# Nanobody replacements against a molybdopterin synthase sulfur carrier subunit

The target was a bacterial molybdopterin synthase sulfur carrier subunit.

Target sequence: MSVHVKYFASLRETIGRSSDEISITGPATVEQIWQQTTSGMQRPERVLVAINQEYADFAQVVNDGDEVAFFPPVTGG

Starting nanobody, numbered sequentially along its chain: QVQLVESGGGLVQAGGSLRLSCAASGLTDIIARRGWFRQAPGKEREFVAAINIFGTTDYADSVKGRFTISRDNSKNTQYLQMNSLKPEDTAVYYCAADDGFHGREESEYDYWGQGTQVTVSS

All structures and binding effects described here were predicted by a model, and none was measured experimentally.

## D29->Y and I31->L

In the starting nanobody, the current lead at the outset, CDR1 residue D29 hydrogen-bonded to target S10 and lay against P72, while I31 touched target V74. Carrying D29->Y and I31->L, the candidate was predicted to bind more weakly and was set aside. The model could not place it reliably. Tyrosine may have been too bulky for aspartate's polar contact, or leucine's different branching may have fitted poorly.

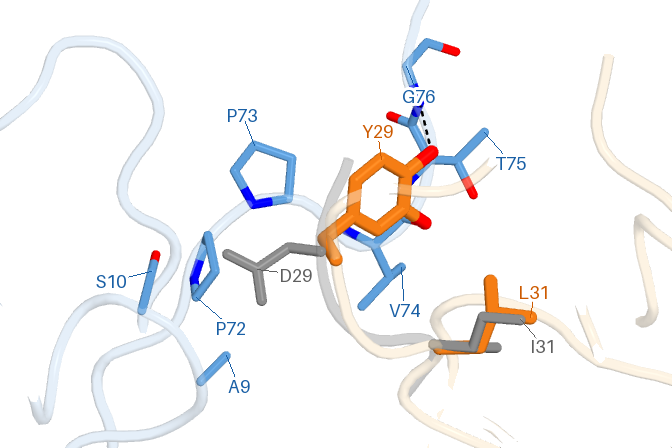
D29->Y and I31->L near target S10, P72 and V74, with old side chains gray, new ones orange and target residues blue. Dashes in these pictures mark polar contacts in a single prediction; only those that persist from model to model count as bonds in the text.

## T56->L and D99->N

Binder T56, in CDR2, hydrogen-bonded to target Q53, and D99, in CDR3, made a backbone hydrogen bond to target Y55. Per the model, T56->L with D99->N probably lowered affinity sharply, and the lead stood. No dependable pose emerged. Leucine lacks threonine's hydroxyl, a plausible cost. Asparagine could in principle have kept a backbone bond, though it removed a charge.

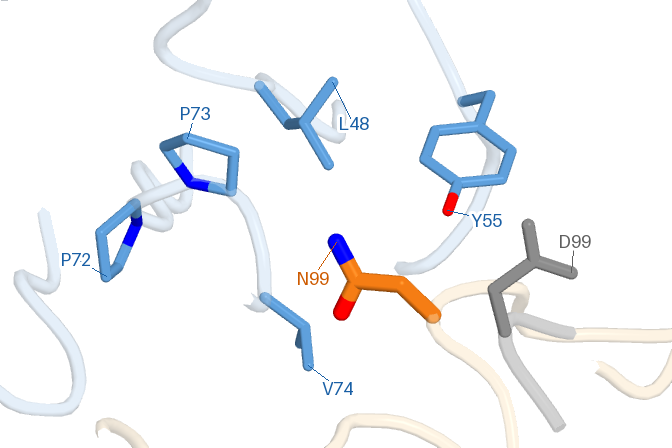
D99->N near target Y55, P73 and V74.

## I30->L and F101->Y

Binder I30 rested on target A9, while the CDR3 ring of F101 lay among target A50, Q53, E54, Y55 and F71. The replacements I30->L and F101->Y greatly weakened predicted affinity and were dropped. The binding geometry was uncertain. Tyrosine's hydroxyl may have lacked room or a bonding partner in such close surroundings, although leucine could also have contributed.

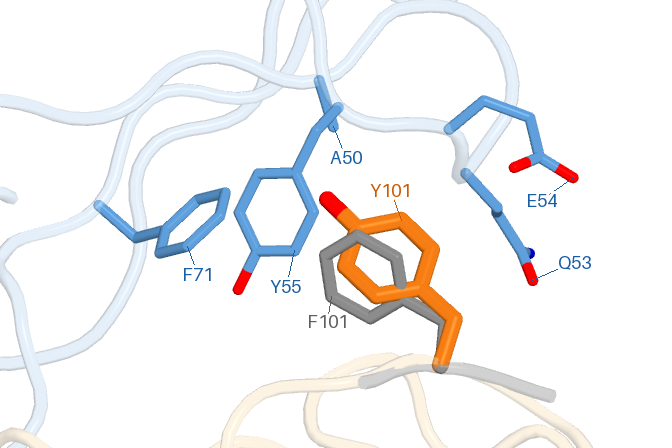
F101->Y, laid onto the lead's pose, among target A50, Q53, Y55 and F71.

## D29->H and D99->Y

Binder D29 met target S10 and P72, and the backbone of D99 bonded to target Y55. With D29->H and D99->Y, the candidate was a weaker predicted binder than the current lead, which remained. Its pose was unresolved. Both replacements exchanged a small acid for a ring, so added bulk or lost charge may have mattered.

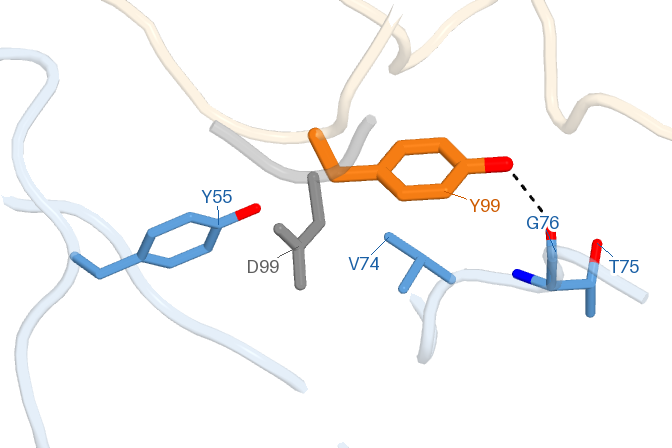
D99->Y near target Y55, V74 and T75.

## I53->M and G100->A

In CDR2, binder I53 touched target F8, whereas G100, in CDR3, had no lasting contact. Per the model, I53->M with G100->A probably boosted affinity, and this candidate became the current lead.

M53 reached both F8 and F71 on the target's strands, and binder N52 gained a hydrogen bond to target Q53. Methionine's long, flexible side chain plausibly suited the two aromatic rings. A100 still made no steady contact but might have stiffened its loop, so the credit could not be divided.

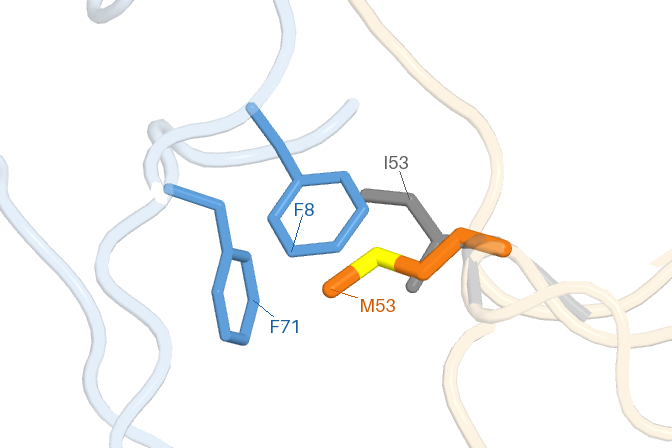
I53->M beside target F8 and F71.

## A32->N and M53->I

Binder A32, in CDR1, only grazed target Y55, while M53 spanned target F8 and F71. The pair A32->N and M53->I markedly weakened predicted affinity and was not kept. N32 formed a hydrogen bond to Y55, but I53 retained only F8. The new bond may not have repaid the cost of stripping water from an amide, and the shorter isoleucine may have fitted less well.

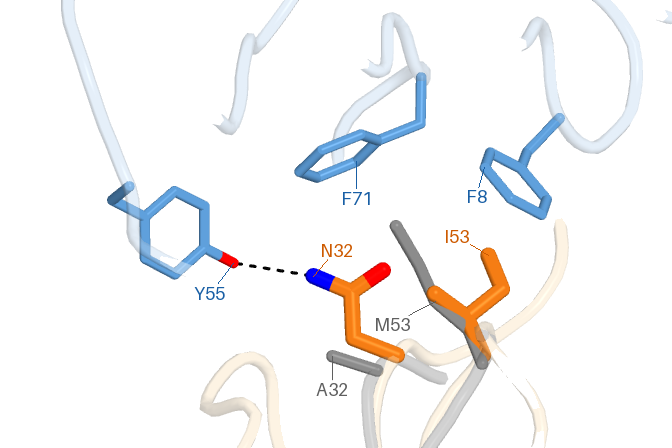
M53->I and A32->N near target F8, Y55 and F71.

## L27->I and N52->D

Binder L27, in CDR1, brushed target V74, and N52 hydrogen-bonded to target Q53. Carrying L27->I and N52->D, the candidate was probably a much weaker binder, leaving the lead unchanged. No trustworthy pose was found. Aspartate cannot donate a hydrogen bond as asparagine does and is costlier to bury, which offered one possible explanation.

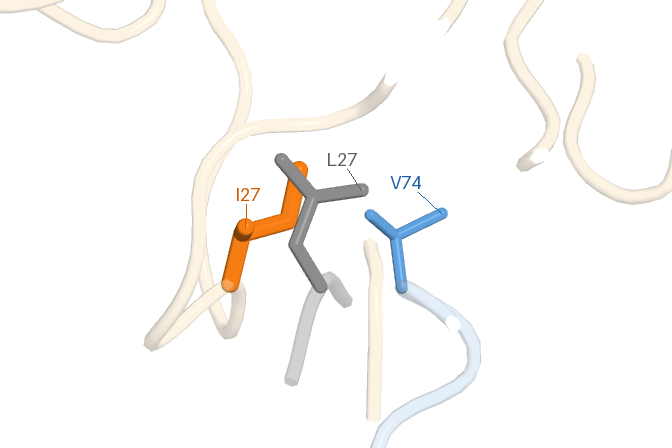
L27->I beside target V74.

## F54->H and F101->Y

Binder F54, in CDR2, lay against target F8, Q53 and A69, and F101 occupied the neighboring patch around target A50, Y55 and F71. Per the model, F54->H with F101->Y lowered affinity substantially, and both were discarded. The complex could not be modelled with confidence. Each replacement brought polar atoms onto a partly hydrophobic surface, probably an unfavorable exchange.

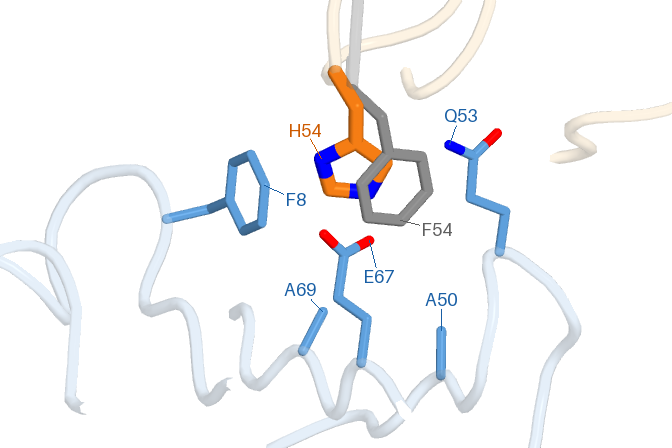
F54->H, laid onto the lead's pose, near target F8, Q53 and A69.

## T56->V and H102->Y

Both original binder residues engaged target Q53: T56 through a hydrogen bond, and H102, in CDR3, by resting against it and bonding to its backbone. Together, T56->V and H102->Y severely weakened predicted affinity, so the lead was retained. The pose was indeterminate. Valine keeps threonine's shape without its hydroxyl, and tyrosine lacks histidine's ring nitrogens, so both may have disturbed the bonding around Q53.

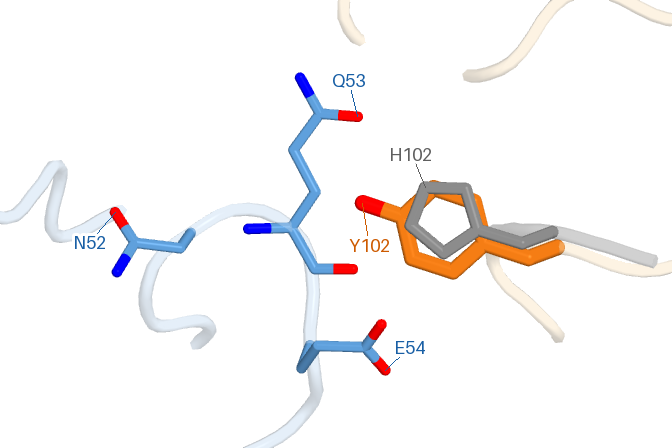
H102->Y, laid onto the lead's pose, near target N52, Q53 and E54.

## H102->N and G103->A

Binder H102 touched target Q53 and bonded to its backbone, while G103 made no persistent contact. With H102->N and G103->A, the candidate was expected to bind far more weakly and was not pursued. It had no reliable placement. Asparagine may have been too short to stand in for histidine, or the loop may have needed glycine's backbone freedom.

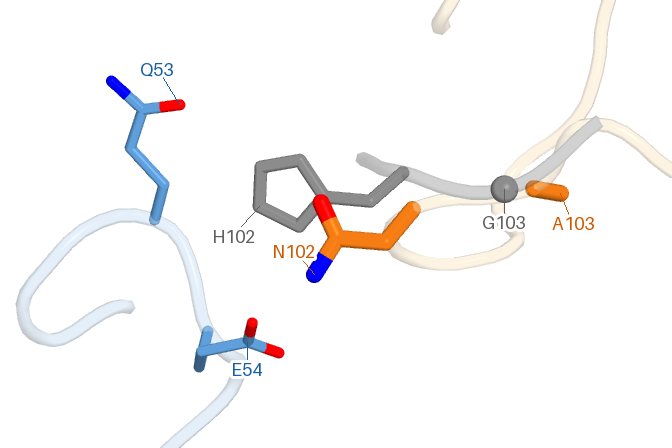
H102->N and G103->A, laid onto the lead's pose, near target Q53 and E54.

## T28->N and F54->E

In the current lead, CDR1 residue T28 hydrogen-bonded to the backbone of target G76, and F54 covered target F8, Q53 and A69. Per the model, T28->N with F54->E probably cut affinity steeply, and the lead held. The geometry remained unsettled. Glutamate replaced a nonpolar ring with a charge near the target's own E67, a likely mismatch, though asparagine's share was unknown.

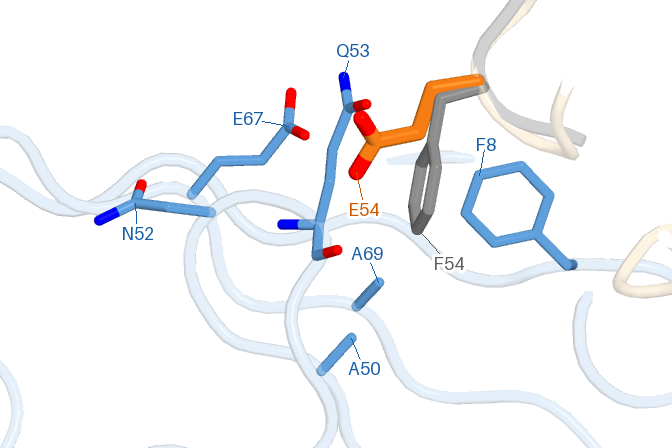
F54->E, laid onto the lead's pose, near target F8, E67 and A69.

## F54->M and D99->S

Binder F54 contacted target F8, Q53 and A69, and D99 made its backbone bond to target Y55. The combination F54->M and D99->S greatly weakened predicted affinity and was left behind. The model gave no firm pose. Methionine preserved hydrophobicity but not the flat ring, hinting that shape mattered, unless losing the aspartate was responsible.

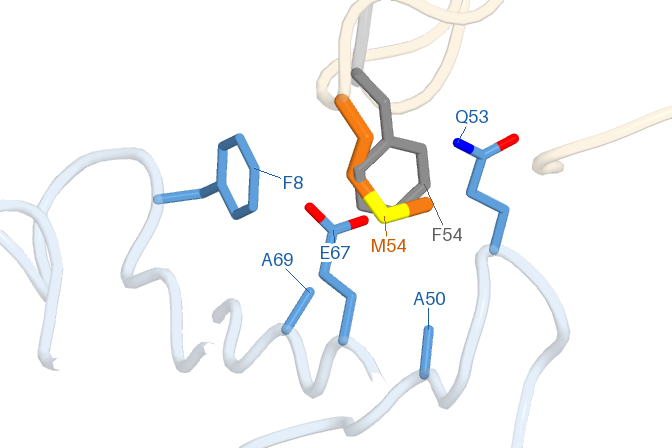
F54->M near target F8, Q53 and A69.

## F54->Y and F101->Y

Binder F54 and F101 flanked target Q53, the former also touching F8 and A69, the latter A50, E54, Y55 and F71. Carrying F54->Y and F101->Y, the candidate was probably a far weaker binder, and the lead stayed. Its placement was doubtful. Only hydroxyls had been added, suggesting that at least one site had little tolerance for extra size or polarity.

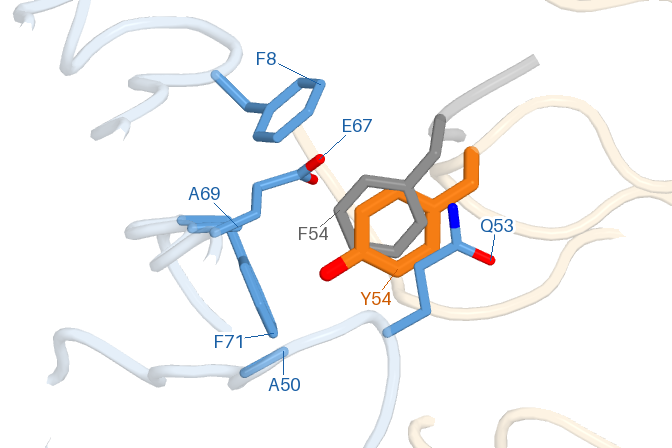
F54->Y near target F8, Q53, A69 and F71.

## I30->A and Y111->F

In the current lead, binder I30 touched target F8 and A9, while Y111, in CDR3, skimmed target T75. Per the model, I30->A with Y111->F probably raised affinity, and the candidate became the current lead.

A30 scarcely reached A9, but F111 settled against T75. Binder T28 gained a hydrogen bond to the backbone of target P73 and binder I31 met P72, while the bond from binder N52 to Q53 disappeared. Trimming these side chains may have let the binder sit closer to the target's C-terminal tail.

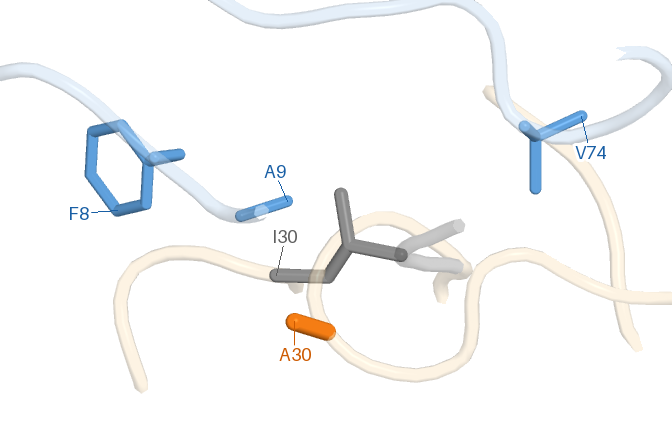
I30->A near target F8, A9 and V74.

## M53->I and F111->Y

Binder M53 lay on target F8 and F71, and F111 on target T75. The reversions M53->I and F111->Y sharply weakened predicted affinity and were not adopted. Y111 made only glancing contact with T75, binder T28 lost its bond to P73, and binder I31 left A9 and F71. Here I53 still touched both aromatic rings, so reach alone could not explain a preference for methionine. The binder's overall seating seemed to have shifted.

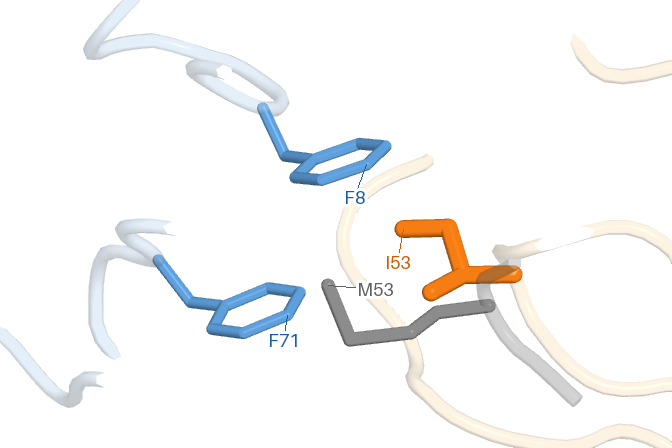
M53->I beside target F8 and F71.

## L27->M and I31->V

Binder L27 lightly touched target V74 and T75, while I31 contacted target F8, A9, F71, P72 and V74. Carrying L27->M and I31->V, the candidate was probably a stronger binder and took over as the current lead.

V31 kept only F71 and V74, and binder T28 lost its bond to P73, but binder M27 and A32 both now pressed against V74. The smaller valine and flexible methionine may have let CDR1 close around that residue, with fit mattering more than breadth of contact.

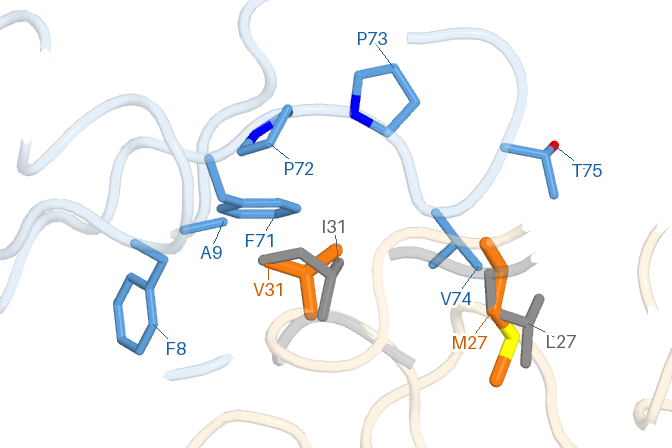
I31->V and L27->M near target F71, P72 and V74.

## V31->I and M53->I

Binder V31 touched target F71 and V74, and M53 touched target F8 and F71. Per the model, V31->I with M53->I lowered affinity considerably, so the lead was kept.

Neither isoleucine reached F71. Binder T28 gained a bond to the V74 backbone and binder A30 met P72, but binder A32 and D99 lost contact with V74, and H102 lost a hydrogen bond to target E54. The isoleucines may have displaced the loops enough to loosen CDR3 as well.

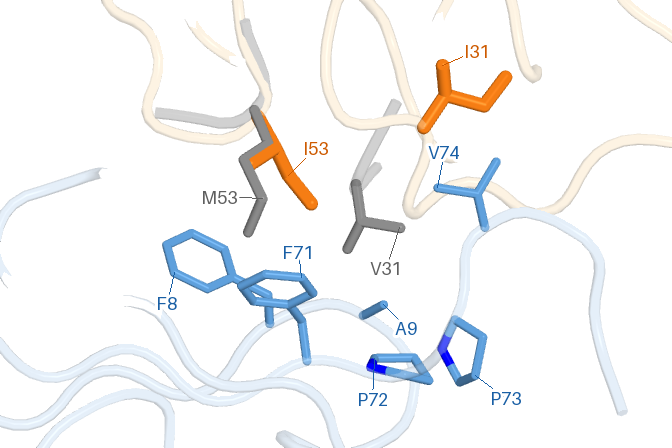
V31->I and M53->I near target F8, F71 and V74.

## The best design and what the target favored

The best design carried L27->M, I30->A, I31->V, I53->M, G100->A and Y111->F. It was predicted to bind far better than the starting nanobody, with a confidently modelled interface.

Final sequence: QVQLVESGGGLVQAGGSLRLSCAASGMTDAVARRGWFRQAPGKEREFVAAINMFGTTDYADSVKGRFTISRDNSKNTQYLQMNSLKPEDTAVYYCAADDAFHGREESEYDFWGQGTQVTVSS

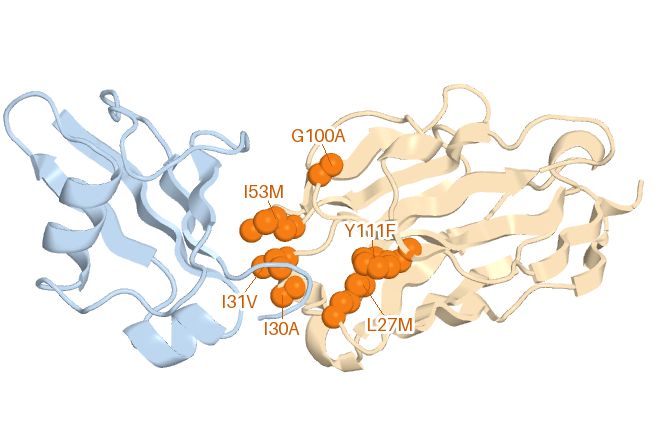
The whole final complex, with the target pale blue, the binder pale orange and side chains that differ from the start as orange spheres.

Because replacements came in pairs, preferences at single positions remained inferences. The predictions favored nonpolar cover for the target's strand residues F8, A50, A69 and F71, supplied by phenylalanines at binder positions 54 and 101 and a flexible methionine at 53. Around target Q53, E54 and Y55, they favored hydrogen bonds from binder T56, H102 and the backbone of D99.

At the target's tail, the favored design gathered binder M27, T28, V31, A32 and D99 around V74, with a backbone-to-backbone bond from T28, and set F111 against T75. Small nonpolar side chains at binder positions 30 and 31 appeared to suit this arrangement.

The predictions argued against returning isoleucine to binder position 53, replacing either central phenylalanine even with tyrosine, putting rings in place of D29, and giving up T56, D99 or H102.